Design review of a minibinder against a SEA domain-containing protein from Pocilloporidae

The surface this binder covers on its target, a SEA domain-containing protein from Pocilloporidae, is made mostly of loops. Aromatic side chains form a hydrophobic patch, with charged residues around it. All structures here are modeled, so every effect on binding is a prediction rather than a measurement.

The target sequence is: MSLQQLLYSIWIVLQMQREIFGATDCPEFTRLGCFRDSMNPRPLPTILMTDRDPSMKEYSGVSIDWAEWNDFMTDLACRCAKKTKESRFKVFGLQFYGECWSGVNAENTYRQDGPSQECLTIDFLKCGPQDKYCVGEQNTNFVYMLNGIVYNLTLELTNTAYDDSLSTSHAAEFIALSADFEVGILQVYEGYTFFAGVTTLRYSPAPDGMTIVHFVLEFNTLDAHLSILTKALTFGTLGKFVSLSVATKLSQIACYEAPAPSICPIPCPSLCAPSCHTSCCQQYQYP

The starting design, a helical minibinder of 86 residues, is: MTEEEEKEKEKIIDELKKLAFGTPINKKIQLKDPKGAIMSAKYMKKMEEAETMEEFNELVKKFLKEFKEYQKKAKKELEEEEEEEE

Computed backbone of the complex, before any changes:
Amino acid sequence: MSLQQLLYSIWIVLQMQREIFGATDCPEFTRLGCFRDSMNPRPLPTILMTDRDPSMKEYSGVSIDWAEWNDFMTDLACRCAKKTKESRFKVFGLQFYGECWSGVNAENTYRQDGPSQECLTIDFLKCGPQDKYCVGEQNTNFVYMLNGIVYNLTLELTNTAYDDSLSTSHAAEFIALSADFEVGILQVYEGYTFFAGVTTLRYSPAPDGMTIVHFVLEFNTLDAHLSILTKALTFGTLGKFVSLSVATKLSQIACYEAPAPSICPIPCPSLCAPSCHTSCCQQYQYP
Amino acid sequence: MTEEEEKEKEKIIDELKKLAFGTPINKKIQLKDPKGAIMSAKYMKKMEEAETMEEFNELVKKFLKEFKEYQKKAKKELEEEEEEEE
């Protein structure tokens, strides 16, 4: 099986998973907050859609429904999320009651003009921390991030004999092996900003007496990036391990979109951006 | 409120929505300055939630007064812009 065939198979599973969970037809996303837009330069420079101006090519064909603002606002967020996903961007902003902004680098730029209080939620009330949906007023983006992808995976460590001490997550052997394994994964993904993390879940014995590691990979994009790991395994380059995926398998137990991460309290610490993973935010929160 | 009164209230609200959001001049005004549309939408919600015809009629009266003031100001600003473009 070629690498392209493997990637295609993973992509098919991801599409099937979305069909199962996608009864609502709306991509999942998480609010990032209310931010100014100075327009010099725009933090989110690409307009994807507007409900305001019929003369623009980005006009949606939908006008702002002031009378039904609460339903309109939710629909606007969903339509903007769809446009963002189609454009393969990660972050979108809702501005001026009916505009959808984004950009290729938006996950790094969305807060560059500072926070704002000029965002509205249902009933045109001021947007508060508990409001799931908000929209920016003039020169203000209310910003969201599309949820990433999480893989639940197994891999046989072909030179690591299984021992009963690996069945207990508090055991010294469990902790040490997990640290070594996670370092190996981090080295594989070093320098890739789309990589959000690795978590070792548990170990089990393989039929040949070696160890199977059960782990999670997280990515902050909608594209599958498992090919980087499978390439490293093919060349036997996973830290200190000799895990030869040519002779053993990297298998995928389940593939699902990441839950809407309660990634951080808003704003996300700069050290944790763009993924804003909960474990990072807890370590690096600012007062 | 009687069933007849509730039907009359709903009919009046529908006509006020057409006035506020449906005319070409008000749609043009709203593209430039949406504050009037927001004010109108808030009144429509209060009107829908009114429990007596007396409360409803007072809301209509307040709305029409504020809407006329908004429309007068916005229409003046549109006329000034058109003169400057010529």
């Amino acid at each position: 099986m070629s690498l392209q065939q493997l990637l295609y198979s993973i992509w098919i599973v991801l599409q099937m998973q979305r069909e199962i969970f996608g009864a609502t037809d709306c991509p999942e996303f998480t609010r990032l907050g209310c931010f100014r837009d100075s327009m010099n330069p725009r933090p989110l420079p690409t307009i994807l859609m507007t409900d305001r101006d019929p003369s623009m090519k980005e006009y949606s064909g939908v006008s702002i429904d002031w009378a039904e603002w609460n339903d309109f606002m939710t629909d606007l967020a969903c339509r903007c999320a769809k446009k963002t996903k189609e454009s393969r961007f990660k972050v979108f902003g809702l501005q001026f009651y009916g505009e959808c902004w984004s950009g290729v680098n938006a996950e790094n730029t969305y807060r560059q003009d500072g926070p704002s209080q000029e965002c509205l939620t249902i009933d045109f009330l001021k947007c508060g921390p508990q409001d799931k949906y908000c929209v920016g007023e003039q020169n203000t983006n209310f910003v969201y991030m599309l949820n990433g992808i999480v893989y639940n995976l197994t891999l046989e460590l072909t030179n690591t004999a299984y021992d009963d001490s690996l069945s207990t997550s508090h055991a010294a052997e469990f902790i040490a092996l997990s640290a070594d394994f996670e370092v190996g994964i981090l080295q594989v993904y070093e320098g890739y900003t789309f990589f959000a993390g690795v978590t070792t879940l548990r170990y089990s014995p393989a039929p040949d007496g070696m160890t199977i590691v059960h782990f999670v990979l997280e990515f902050n994009t909608l594209d599958a990036h498992l090919s980087i790991l499978t390439k490293a395994l093919t060349f036997g380059t996973l830290g200190k391990f000799v895990s030869l995926s040519v002779a053993t398998k990297l298998s995928q137990i389940a593939c699902y979109e990441a839950p809407a991460p309660s990634i951080c309290p808003i704003p996300c610490p700069s050290l944790c951006a763009p993924s804003c993973h909960t474990s990072c935010c807890q370590q690096y929160q600012y007062p | 409120m009687t069933e007849e009164e509730e039907k009359e209230k709903e009919k009046i609200i529908d006509e006020l929505k057409k006035l506020a959001f449906g005319t070409p001049i008000n749609k043009k005004i709203q593209l430039k300055d949406p504050k009037g549309a927001i004010m109108s939408a808030k009144y429509m919600k209060k009107m829908e939630e009114a429990e007596t015809m007396e409360e409803f009629n007072e809301l209509v009266k307040k709305f029409l007064k504020e809407f006329k003031e908004y429309q007068k100001k916005a229409k003046k600003e549109l006329e000034e812009e058109e003169e400057e473009e010529e």

The binder's third helix lays P34, A37, I38, A41 and K42 across the target's W66, F96, Y97 and F124, the last of which sits on a strand. From the first helix, K17 and F21 reach the target's W66, A67 and E68. The binder's L31 meets the target's R52, and its K45 pairs with the target's D123. Each trial edits the best design so far, called the reference, and is compared with it.

When introduced into the binder's second helix, L31K is predicted to impair binding. Leucine packs against the target's R52 and hydrogen-bonds to it through the backbone. Lysine keeps that bond but shifts its packing to the target's D53, forming a salt bridge. The new charge pair may not repay the lost packing, particularly with a positive arginine nearby. L31 stays.

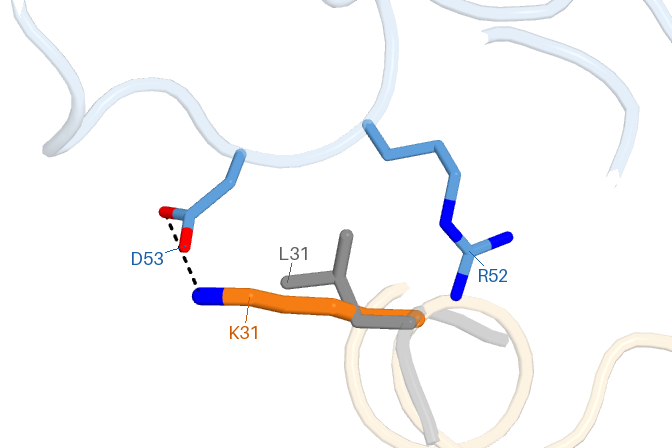
L31K beside the target's R52 and D53, with the old side chain gray, the new one orange and target residues blue. Dashes in these pictures mark polar contacts in a single prediction; only those that persist from model to model count as bonds in the text.

For the E48R variant, the predicted verdict is an improved binder. Glutamate at this position in the third helix lies close to the like charge of the target's E68, whereas arginine forms a salt bridge with it. Turning repulsion into attraction is the likely source of the gain. E48R enters the reference.

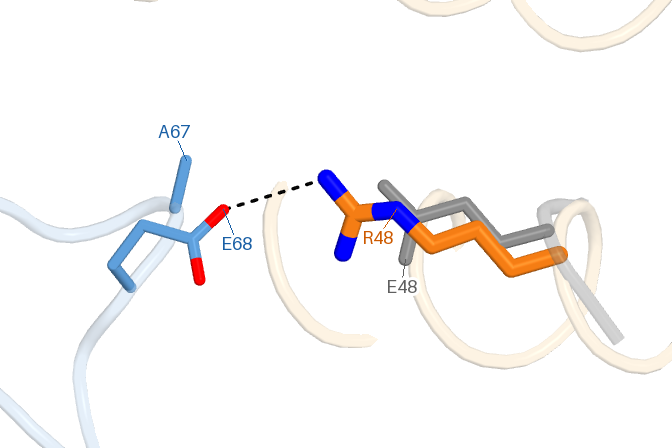
E48R with the target's A67 and E68.

Predicted affinity increases following M44I. Neither side chain makes lasting contact with the target from this third-helix position. Elsewhere, the binder's L31 moves its packing from the target's R52 to D53, while the binder's K17 loses its salt bridge to E68 and Q30 its hydrogen bond to W66. These shifts do not explain the gain, which may be indirect. M44I is carried forward.

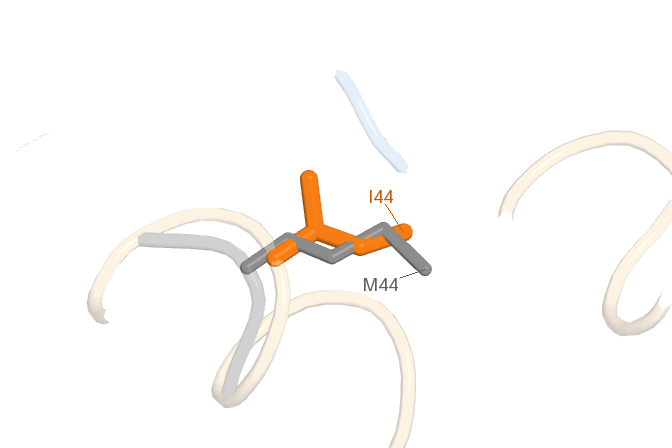
M44I, with no target residue near enough to draw.

Once I38Y is made, the modeled interaction is severely undermined. The binder's isoleucine sits among the target's W66, Y97 and F124, and with tyrosine there the binder has no reliable placement at all. The longer, rigid ring probably cannot fit between these aromatics. The reference keeps I38.

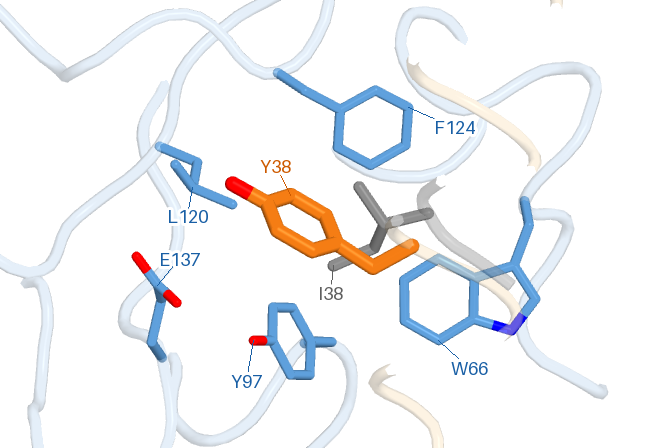
I38Y with the target's W66, Y97, L120, F124 and E137.

Carrying Q30E, the modeled complex appears more stable than the reference. Glutamine, in the second helix, only grazes the target's R52 and W66. Glutamate packs on W66, hydrogen-bonds to it and adds a backbone hydrogen bond to R52. A carboxylate is a good acceptor for the tryptophan's ring NH, which may help settle this edge of the interface. The reference takes on Q30E.

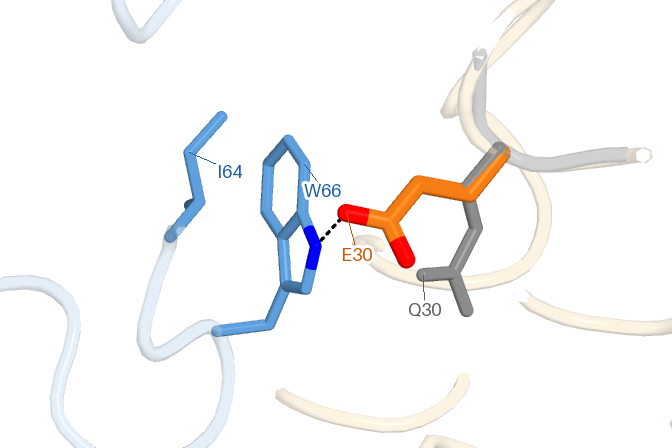
Q30E with the target's I64 and W66.

Introducing A41F is predicted to impair binding. The binder's alanine rests on the target's W66 and F124. Phenylalanine keeps F124 and reaches A67, W69 and D123, but leaves W66. The binder's K17 trades packing on the target's A67 for a salt bridge to E68, while its E30 loses the backbone bond to R52 and its L31 loses D53. The added bulk seems to unseat the binder, and the edit is dropped.

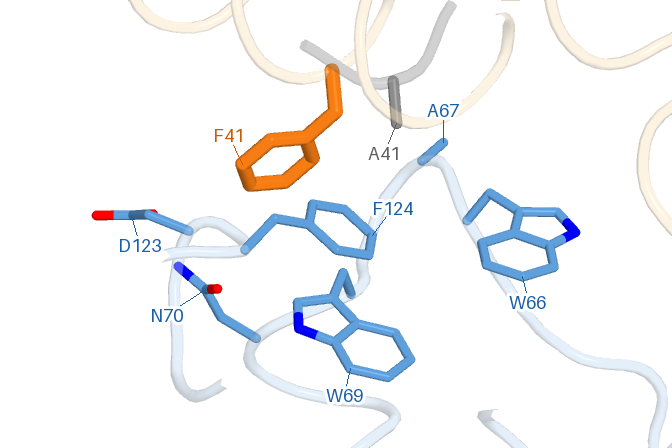
A41F with the target's W66, A67, W69, N70, D123 and F124.

The K32R variant is judged an equivalent binder in the prediction. Both side chains merely brush the target's R52 and F96 from the second helix, so exchanging one long positive residue for another has little to act on. The reference is unchanged.

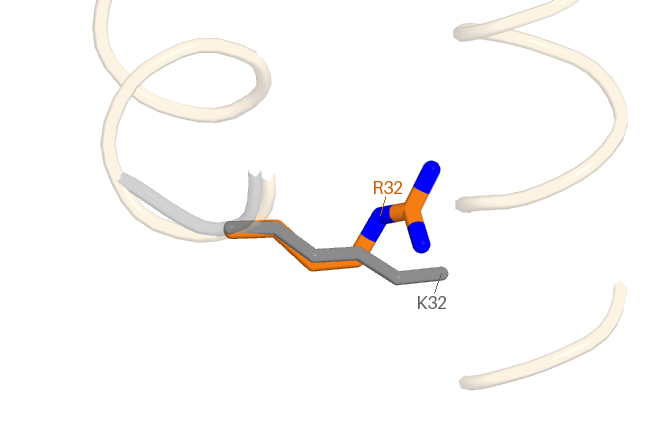
K32R, with no target residue close enough to appear.

Computed affinity is maintained following K62E. This position in the binder's fourth helix has no sustained contact with the target as lysine or glutamate, which probably explains why even a charge reversal is tolerated. The edit is not kept.

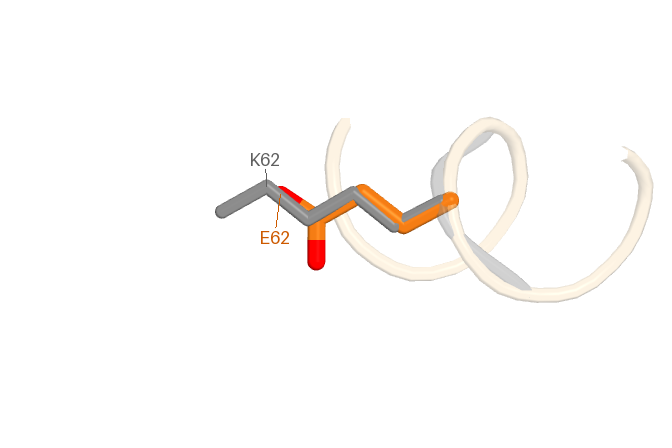
K62E, with no target residue within drawing range.

With K32H made, the predicted interaction is preserved at about the reference's level. Histidine retains only the glancing contact with the target's F96, and the binder's E30 loses its backbone bond to R52. That bond alone therefore seems dispensable. K32 remains.

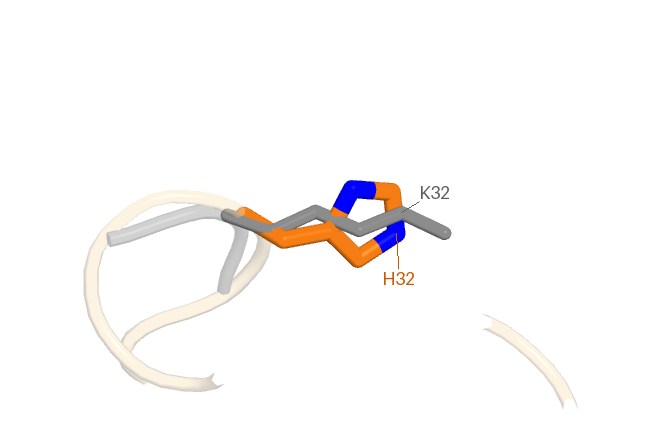
K32H, with no target residue near enough to show.

Carrying A37R, the modeled complex appears far less stable than the reference. Alanine and arginine both pack on the target's W66 from the third helix, so the contacts alone do not account for the loss. A long, charged side chain is plausibly hard to accommodate where the helix lies against the tryptophan. A37 is retained.

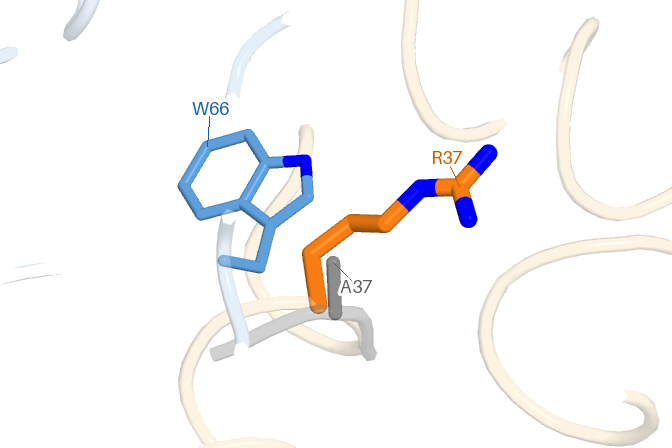
A37R with the target's W66.

In the binder's first helix, F21Y is predicted to have no appreciable effect on binding. Tyrosine packs on the target's W66 as phenylalanine does, suggesting that the ring does the work and the hydroxyl is simply tolerated. The reference keeps F21.

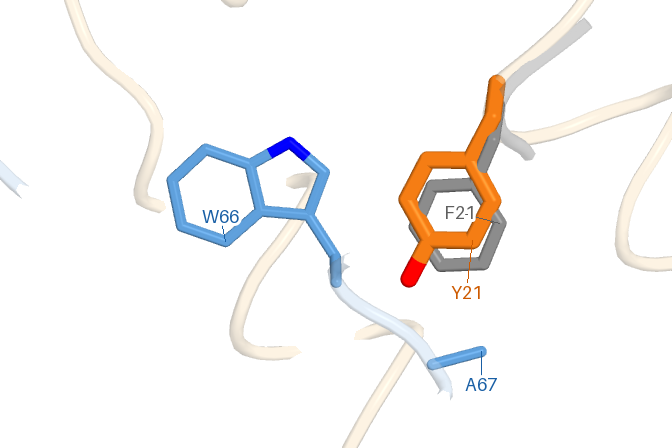
F21Y with the target's W66 and A67.

For the P34K variant, the predicted verdict is a greatly impaired binder. Proline, early in the third helix, packs on the target's W66 and Y97. With lysine, no dependable bound arrangement emerges. A compact, rigid, nonpolar ring likely suits this spot better than a flexible charged chain, and it may also help shape the helix's beginning. P34 stays.

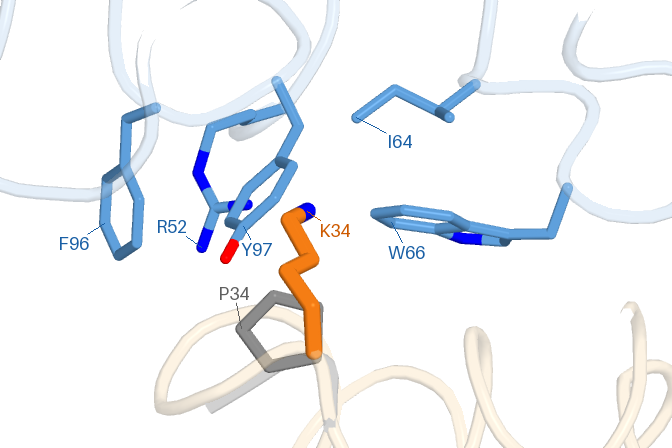
P34K laid onto the earlier design's pose, with the target's R52, I64, W66, F96 and Y97.

Expected affinity decreases following F21V. Valine no longer holds the target's W66, and the binder's E30 also loses its packing and hydrogen bond there. New contacts from the binder's P34 to the target's R52, and from I44 to A67, evidently do not compensate. Since tyrosine is tolerated, the position seems to need the reach of an aromatic ring. The edit is set aside.

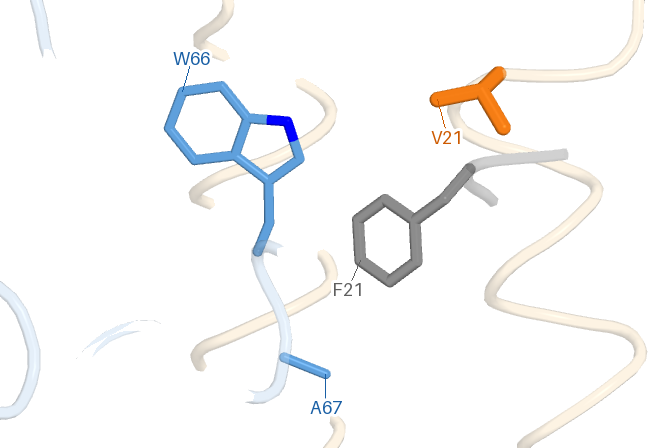
F21V with the target's W66 and A67.

Once K42L is made, the modeled interaction is essentially preserved. Leucine packs on the target's F124 just as lysine does. The contact probably relies on the hydrocarbon portion of either side chain, with little role for the charge. K42 remains in the reference.

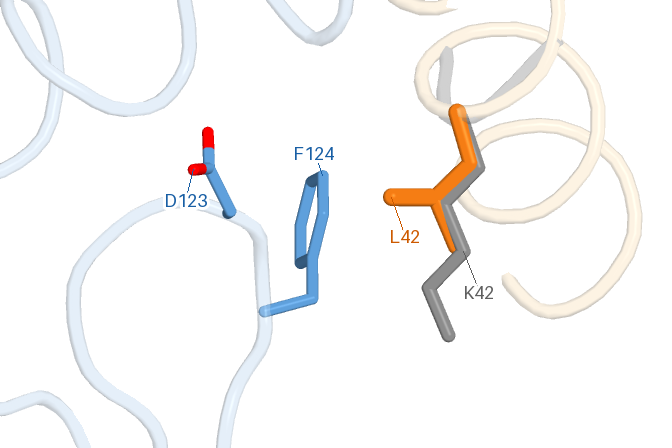
K42L with the target's D123 and F124.

Carrying A41M, the predicted complex appears much less stable than the reference. Methionine keeps alanine's contacts with the target's W66 and F124 and adds Y97 and L120, but the binder shifts position. Its K17, I44 and R48 make new contacts with the target's A67, F124 and D123, respectively, while its E30 and L31 both lose their backbone bonds to R52, and L31 leaves D53. As with phenylalanine, extra bulk seems to cost the fit along the second helix. A41 stays.

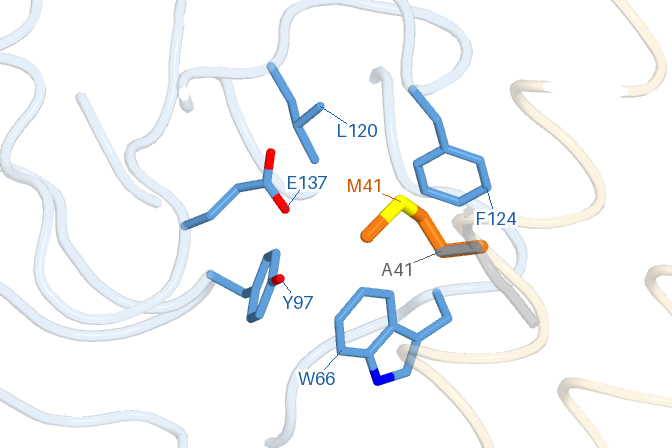
A41M with the old binder laid onto the new pose, showing the target's W66, Y97, L120, F124 and E137.

When introduced into this binder, A37L is predicted to impair binding, though less severely than arginine at the same position. Leucine still packs on the target's W66, so the contacts give no clear cause. The pair of results suggests that size is a problem in itself, with further length or charge making it worse. The edit is not adopted.

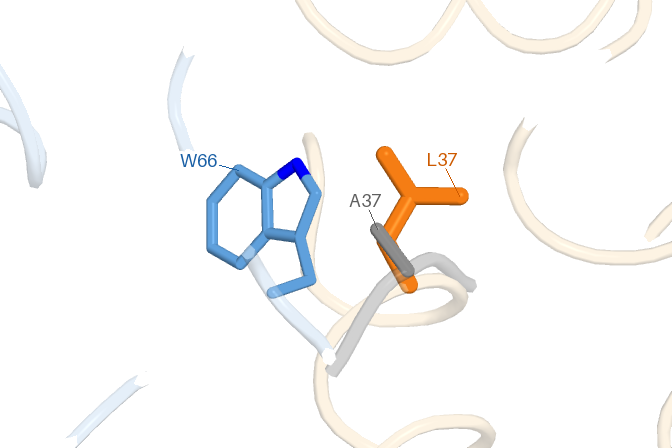
A37L with the target's W66.

The best design overall is Q30E+M44I+E48R. It is predicted to bind far better than the starting design, and its interface is modeled with confidence.

Its sequence is: MTEEEEKEKEKIIDELKKLAFGTPINKKIELKDPKGAIMSAKYIKKMREAETMEEFNELVKKFLKEFKEYQKKAKKELEEEEEEEE

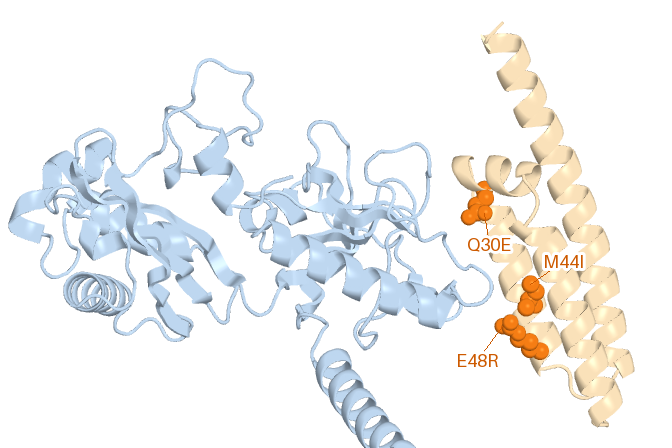
The whole final complex, with the target pale blue, the binder pale orange and side chains that differ from the start as orange spheres.

The predictions favor a binder that fits closely around the target's W66 and the neighboring Y97 and F124. On the binder, that means proline at 34, isoleucine at 38, small alanines at 37 and 41, and an aromatic ring at 21. Around this core they favor glutamate at 30 to hydrogen-bond with the target's W66, leucine at 31 beside the target's R52 and D53, and arginine at 48, which in the final model pairs with the target's E68 and bonds to the backbone of A67. Isoleucine at 44 is also favored, for reasons that remain unclear, while binder positions 32, 42 and 62 tolerate the substitutions tried.

The predictions argue against a negative charge facing the target's E68, lysine at binder position 31, and a short side chain at 21. Above all, they argue against larger side chains at 34, 37, 38 and 41, where every enlargement tried weakens modeled binding, even when it touches more of the target.